Side-chain changes in a nanobody against a bacterial response regulator

The target is a bacterial response regulator, or possibly one domain of it.

Target sequence: MHLTIEKENLVVKRGDEVINLTKREYELLLTLMENINVVLARDVLLNKVWGYESEVETNVVDVYIRYLRNKIDRPGEKSYIQTVRGTGYVIRS

Starting nanobody, numbered sequentially along the chain: QVQLVESGGGLVQVGGSLRLSCVVSGSYSSNSYIGWYRQAPGKRREMVADILSDGITLYAGSVKGRFTISRDNAKKTSYLQMNNVKPEDTGVYYCRLDSVYDYWGQGTQVTVSS

The predicted pose of the binder on its target:
Amino acid sequence: MHLTIEKENLVVKRGDEVINLTKREYELLLTLMENINVVLARDVLLNKVWGYESEVETNVVDVYIRYLRNKIDRPGEKSYIQTVRGTGYVIRS
Amino acid sequence: QVQLVESGGGLVQVGGSLRLSCVVSGSYSSNSYIGWYRQAPGKRREMVADILSDGITLYAGSVKGRFTISRDNAKKTSYLQMNNVKPEDTGVYYCRLDSVYDYWGQGTQVTVSS
Repeated sequence: MHLTIEKENLVVKRGDEVINLTKREYELLLTLMENINVVLARDVLLNKVWGYESEVETNVVDVYIRYLRNKIDRPGEKSYIQTVRGTGYVIRS
Repeated sequence: QVQLVESGGGLVQVGGSLRLSCVVSGSYSSNSYIGWYRQAPGKRREMVADILSDGITLYAGSVKGRFTISRDNAKKTSYLQMNNVKPEDTGVYYCRLDSVYDYWGQGTQVTVSS
């Protein structure tokens, strides 16, 4: 079952089901989906999604990944977002 | 129409305390997150604190241990308790609602005097 993003309307779908994300969650998901098969480090994700705001703890990325998973993943199925321990996160094809 | 209105800003002496409030009006998703940001003259707007839908709080390192974010869902209000303030805390403080779209308040000025 595929995730799709309709950028014009900020819409995320899983198959035909619309998934409601916050703006920050959407931007995090979009960043991962635009970089399929590329492991993105936590500090890279922090920079890309949170920008040049003040230094925040990189654990903010981990919290938002957990929230994303809770909204996009199917119960009992493998997550769309894989953790690469010690490094960061990736969506694989 | 979602609107955010900050209040509680003003002058505060170094080492003092100040409480900011943000009232959110309008219709928005219950799974929205509230944050506080600040901007000093000539600097970029920076994250100060977030409070997420399940009550998890996140802080910038520069304010952790001194500032406390909270929210009262019944009043649709977020609070930023600023304790032991420093001159570098001077700036305009903005409330942000992280919903389907970003919503920002007009800001409230905090000035820390020595």

All the structures and binding outcomes that follow come from computation, and none has been measured.

1. We begin with two changes to the binder, tryptophan in place of Tyr33 in CDR1 and tyrosine in place of Ile56 in CDR2, and the pair is predicted to be deleterious. Tyr33 lies against the target's Thr22, Glu25, Tyr64 and Tyr67 and hydrogen-bonds to Glu25, whereas tryptophan keeps only the two tyrosines. The new Tyr56 gains contacts with the target's Val63, Arg66 and Tyr67, but we cannot separate the two effects. The starting design remains our reference, the best so far.

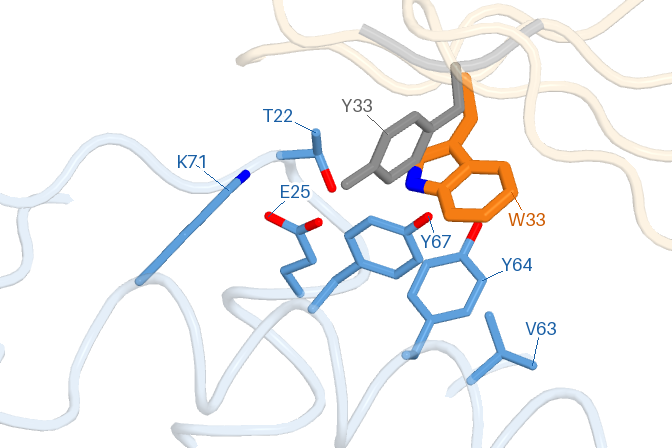
Tryptophan in place of Tyr33, with the old side chain gray, the new one orange, and target residues including Glu25, Tyr64 and Tyr67 blue. Only one of the repeated predictions is pictured each time, with dashes for its possible hydrogen bonds; the text goes by what most predictions agree on, which may be fewer bonds.

2. Phenylalanine in place of Tyr33 is also predicted to be deleterious, and we set it aside. The ring touches the same target residues, but without a hydroxyl it cannot hydrogen-bond to Glu25, which suggests that this bond matters.

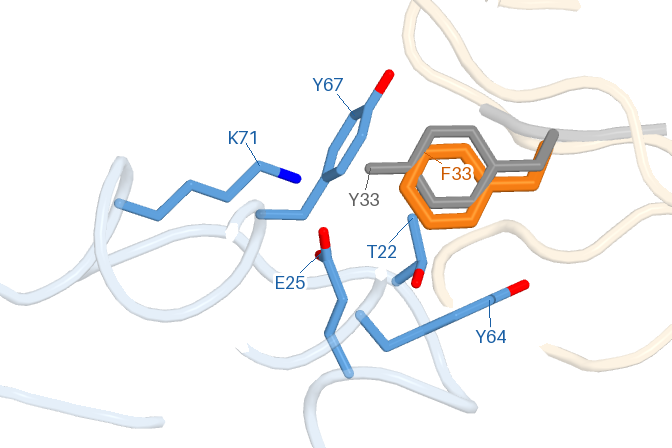
Phenylalanine in place of Tyr33, beside the target's Thr22, Glu25, Tyr64 and Tyr67.

3. Now we combine phenylalanine in place of Tyr33 with arginine in place of Asn31, also in CDR1. The prediction is strongly deleterious, and the reference stands. Asn31 only grazes the target's Thr22 and Lys71, and the variant cannot be placed reliably on the target. Since phenylalanine alone costs less, arginine probably adds harm, perhaps by bringing positive charge near Lys71.

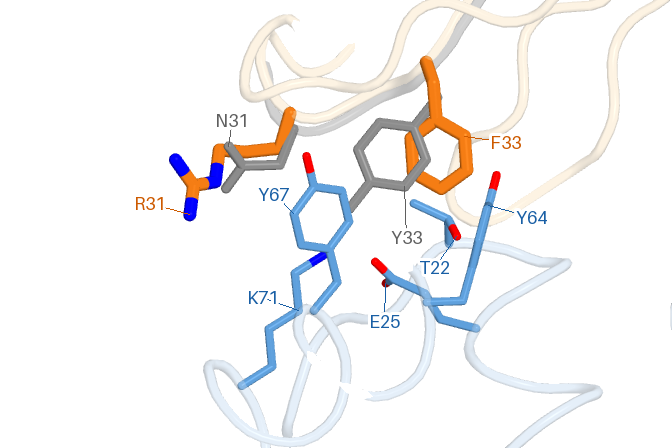
Phenylalanine in place of Tyr33 and arginine in place of Asn31, laid onto the earlier pose near the target's Thr22, Glu25 and Lys71.

4. In CDR3, tyrosine in place of Val100 is predicted to be neutral, so valine stays. Valine sits at the fringe of the interface, while tyrosine reaches the target's Leu10 and hydrogen-bonds to the backbone of Asn9. However, the binder's Tyr101 gives up Leu10 and its Lys64 loses a salt bridge to the target's Glu57, so gains and losses may cancel.

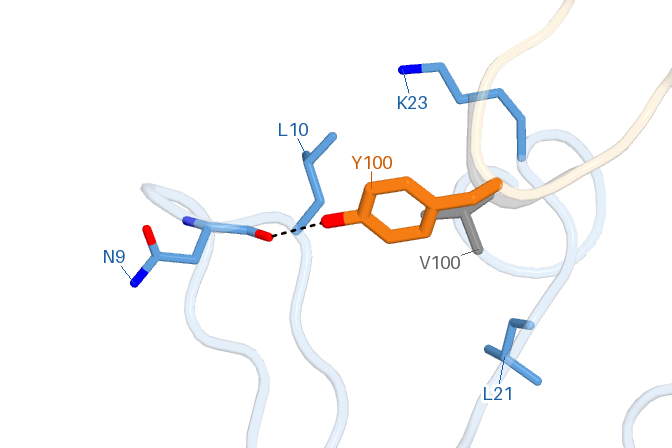
Tyrosine in place of Val100, near the target's Asn9 and Leu10.

5. Valine in place of Ile56 is predicted to be beneficial and gives us a new reference. Neither side chain does more than brush the target near Tyr67. Elsewhere, the binder's Asp50 gains a hydrogen bond to the target's Tyr64 and its Leu58 meets Val63, although the salt bridge to Glu57 is lost. The smaller residue may let CDR2 settle better against this helix.

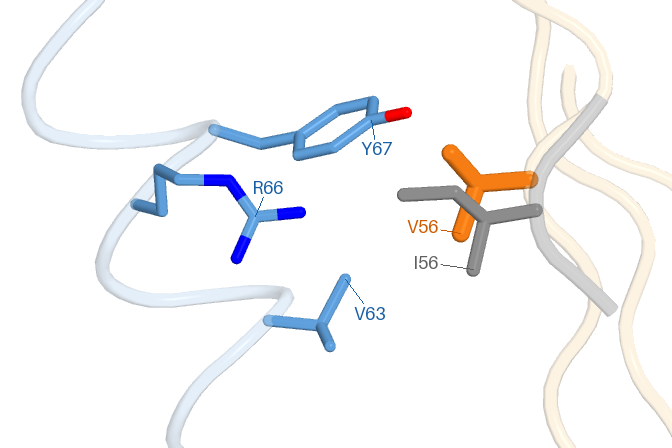
Valine in place of Ile56, near the target's Val63, Arg66 and Tyr67.

6. Tried alone, tryptophan in place of Tyr33 is predicted to be strongly deleterious, and it is dropped. In this reference the tyrosine hydrogen-bonds to both Glu25 and Lys71 of the target. Tryptophan makes neither bond and rests only on Thr22 and Tyr64, so the larger ring seems a poor fit.

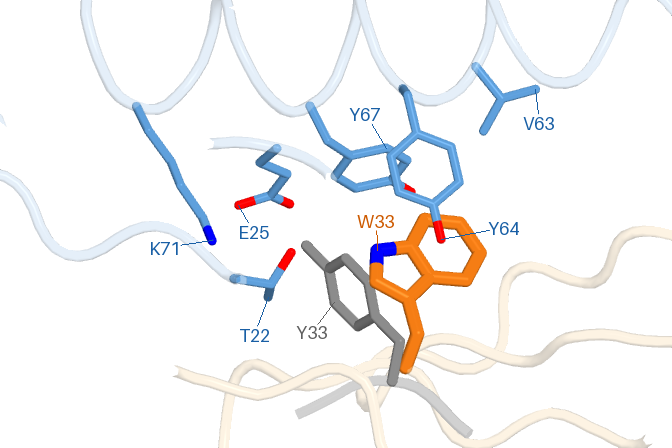
Tryptophan in place of Tyr33, among the target's Thr22, Glu25, Tyr64 and Lys71.

7. A deleterious effect is predicted for asparagine in place of Asp102, in CDR3, so we keep the reference. Both residues lie against the target's Lys23, but only aspartate forms a salt bridge with it. The amide apparently offers nothing in exchange for the charge.

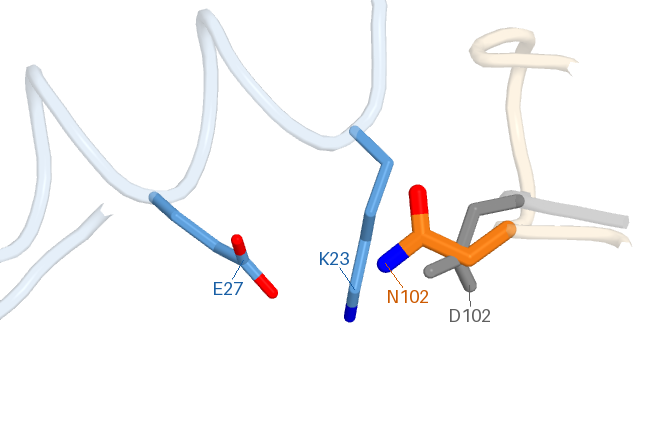
Asparagine in place of Asp102, near the target's Lys23 and Glu27.

8. Tyrosine in place of Leu58, in CDR2, is predicted to be deleterious and is not kept. Leucine covers a hydrophobic patch formed by the target's Val60, Val63 and Tyr64, of which tyrosine retains only Val63. The binder shifts, gaining framework contacts with the target's Glu55 and Glu57 but losing hydrogen bonds to Arg24 and Tyr64. The ring may be too bulky for the original arrangement.

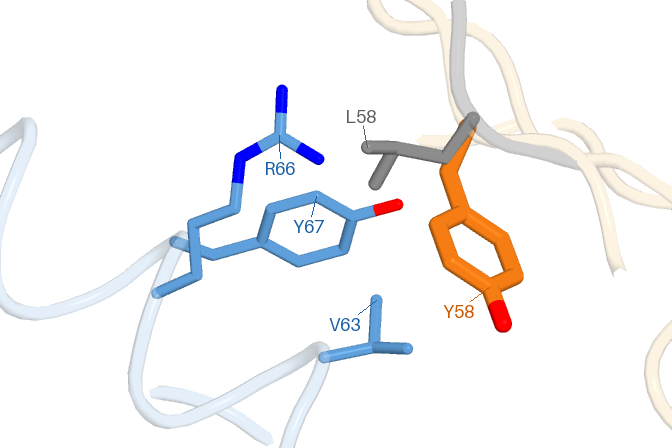
Tyrosine in place of Leu58, with the old binder laid onto the new pose, near the target's Val63, Arg66 and Tyr67.

9. For tryptophan in place of Asp102, the prediction is beneficial, and this becomes the reference. The salt bridge to the target's Lys23 goes, but the broad ring spreads across Lys23, Arg24 and Glu27. Charged side chains have nonpolar stems, and covering them plausibly repays the lost charge in a way asparagine cannot. The binder's Gly61 and Ser62 also gain hydrogen bonds to the target's Glu55.

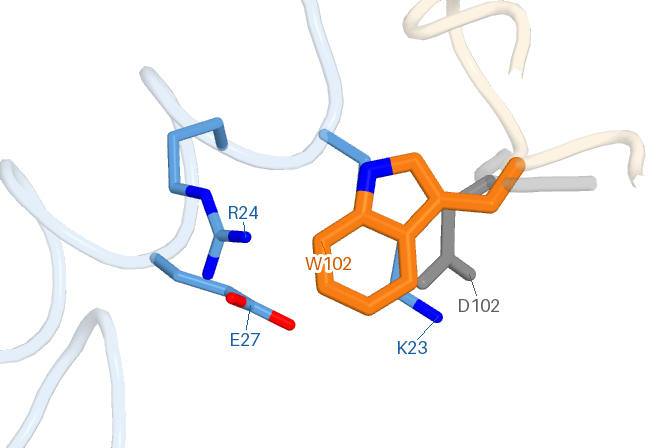
Tryptophan in place of Asp102, beside the target's Lys23, Arg24 and Glu27.

10. Methionine in place of Tyr33 is predicted to be strongly deleterious, leaving the reference unchanged. It reaches the target's Tyr64 and Tyr67 but leaves Thr22 and Glu25, and the binder's Leu58 loses part of its patch. A flexible hydrophobic chain appears unable to replace a ring with a polar tip.

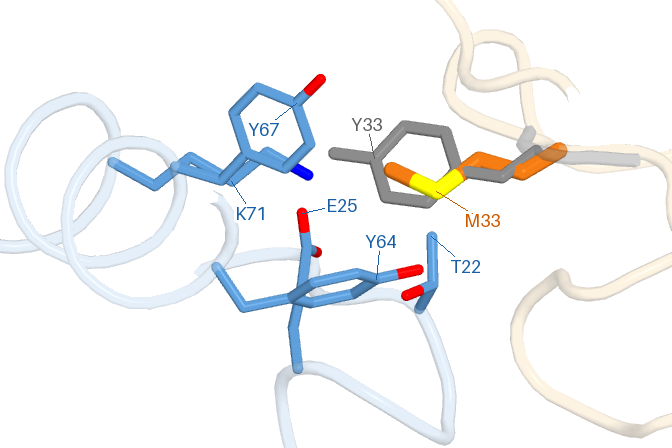
Methionine in place of Tyr33, near the target's Thr22, Glu25, Tyr64 and Tyr67.

11. This step pairs glutamate in place of Asp54, in CDR2, with threonine in place of Val100. Together they are predicted to be beneficial, and both enter the reference. Aspartate lies against the target's Tyr67 and hydrogen-bonds to it, while glutamate hardly reaches it; instead, the binder's Val56 and the backbone of Ser53 engage that tyrosine. Tyr33 bonds to the target's Lys71, and Thr100 stays as peripheral as valine. The contacts do not tell us which change is responsible.

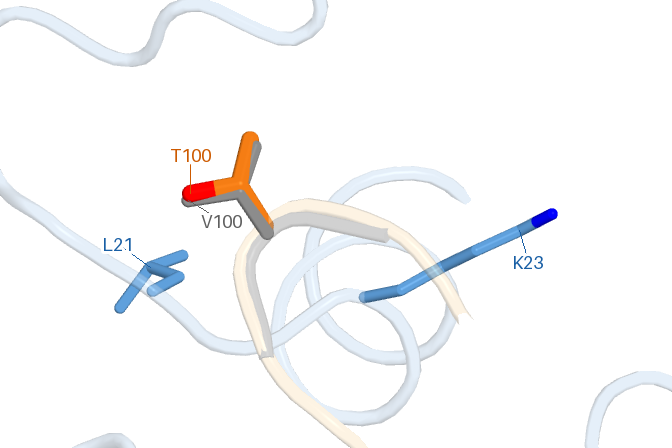
Threonine in place of Val100, near the target's Leu21 and Lys23.

12. Isoleucine in place of Val56 together with aspartate in place of Trp102 is predicted to be strongly deleterious, and neither is kept. Isoleucine touches the target's Tyr67 as valine does. Aspartate retains Lys23 but gives up the wider coverage and puts negative charge near the target's Glu27. Each change undoes an earlier gain, so both may contribute.

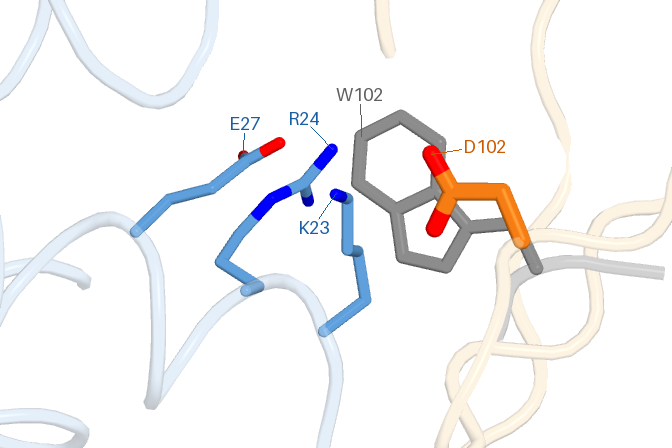
Aspartate in place of Trp102, beside the target's Lys23, Arg24 and Glu27.

13. With glutamine in place of Tyr33 and phenylalanine in place of Trp102, the prediction is strongly deleterious, and the reference holds. Glutamine hydrogen-bonds to the target's Thr22 and Glu25 but loses the ring's packing and the bond to Lys71. Phenylalanine touches the same target residues as tryptophan. That points toward position 33, although this step does not isolate it.

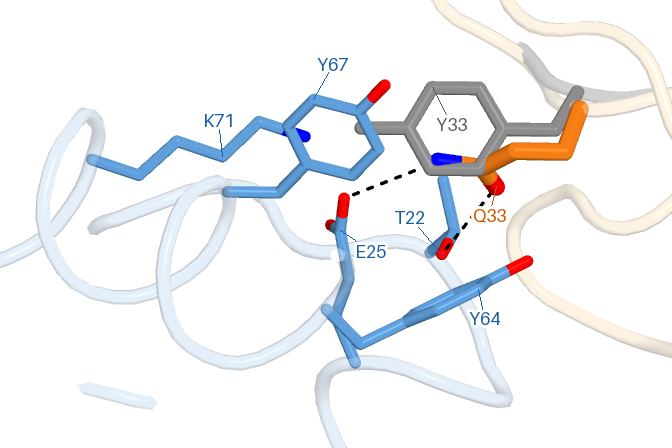
Glutamine in place of Tyr33, near the target's Thr22, Glu25, Tyr64 and Tyr67.

14. Glutamate in place of Leu52, in CDR2, is predicted to be strongly deleterious and is discarded. Leucine nestles against the target's Tyr64 and Tyr67, whereas the variant yields no trustworthy arrangement of the complex. Burying a carboxylate against those rings would probably be costly.

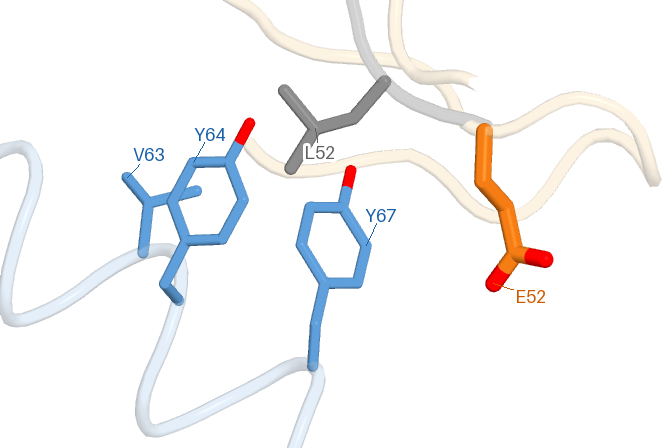
Glutamate in place of Leu52, near the target's Val63, Tyr64 and Tyr67.

15. We get a strongly deleterious prediction for isoleucine in place of Tyr33, so tyrosine stays. Isoleucine touches only the target's Thr22 and Tyr64. It seems too short to span the site, and it has no polar group for Glu25 or Lys71.

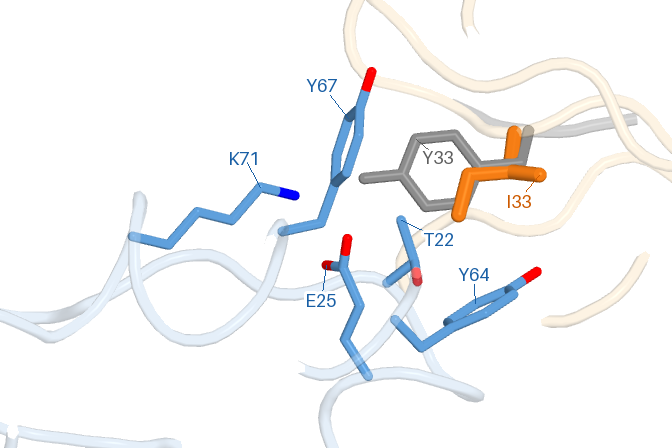
Isoleucine in place of Tyr33, among the target's Thr22, Glu25, Tyr64 and Lys71.

16. Isoleucine in place of Leu52 is predicted to be deleterious, and leucine is retained. Both contact the target's Tyr64 and Tyr67, but with isoleucine the binder's Tyr33 slips off Tyr67 and its Trp102 off Glu27. Branching nearer the backbone may disturb the fit, so shape seems to count as well as hydrophobicity.

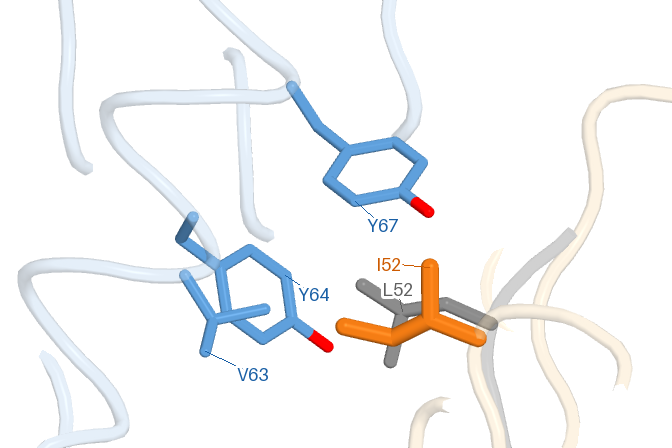
Isoleucine in place of Leu52, beside the target's Val63, Tyr64 and Tyr67.

17. Alanine in place of Leu58, combined with aspartate in place of Trp102, is predicted to be strongly deleterious, and we keep neither. Alanine holds only Val60 of the target's hydrophobic patch, and aspartate only Lys23. The binder's Asp50 also loses its bond to the target's Tyr64. Both changes shrink the packing surface, and we cannot divide the cost between them.

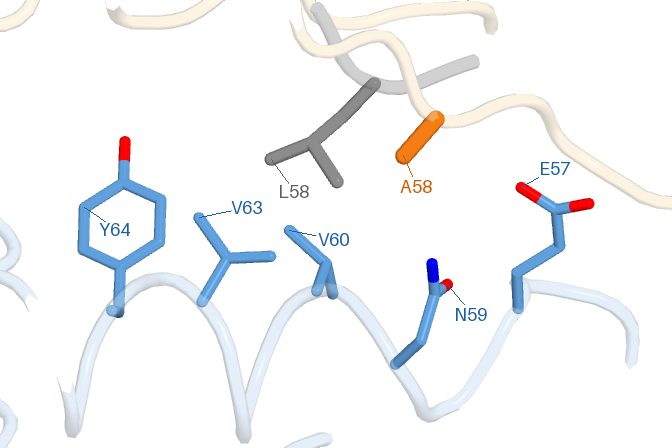
Alanine in place of Leu58, near the target's Val60, Val63 and Tyr64.

The best design overall comes from step 11 and carries Glu54, Val56, Thr100 and Trp102. It is predicted to bind far better than the start, and its interface is modelled with confidence.

Final sequence: QVQLVESGGGLVQVGGSLRLSCVVSGSYSSNSYIGWYRQAPGKRREMVADILSEGVTLYAGSVKGRFTISRDNAKKTSYLQMNNVKPEDTGVYYCRLDSTYWYWGQGTQVTVSS

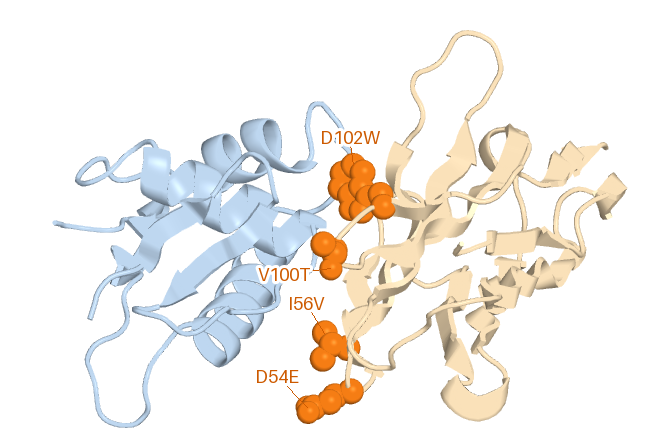
The final complex, with the target pale blue, the binder pale orange, and side chains that differ from the start as orange spheres.

So what does this target want? The predictions favor tyrosine at binder position 33, with its ring against the target's Tyr64 and Tyr67 and its hydroxyl bonded to Glu25 and Lys71. They favor leucine at 52 and 58 to cover those tyrosines and the neighboring Val60 and Val63, a small valine at 56, and tryptophan at 102 across Lys23, Arg24 and Glu27. Glu54 and Thr100 are supported only as a pair. The binder's Asp98 and Ser99 hydrogen-bond to the target's stretch from Thr22 to Arg24 in the model, but their importance is untested.

The predictions argue against every tested replacement for Tyr33, against negative charge or altered branching at 52, against a ring at 58, and against small polar residues at 102. Arginine at 31 and alanine at 58 also look unfavorable, though each is seen only alongside another change.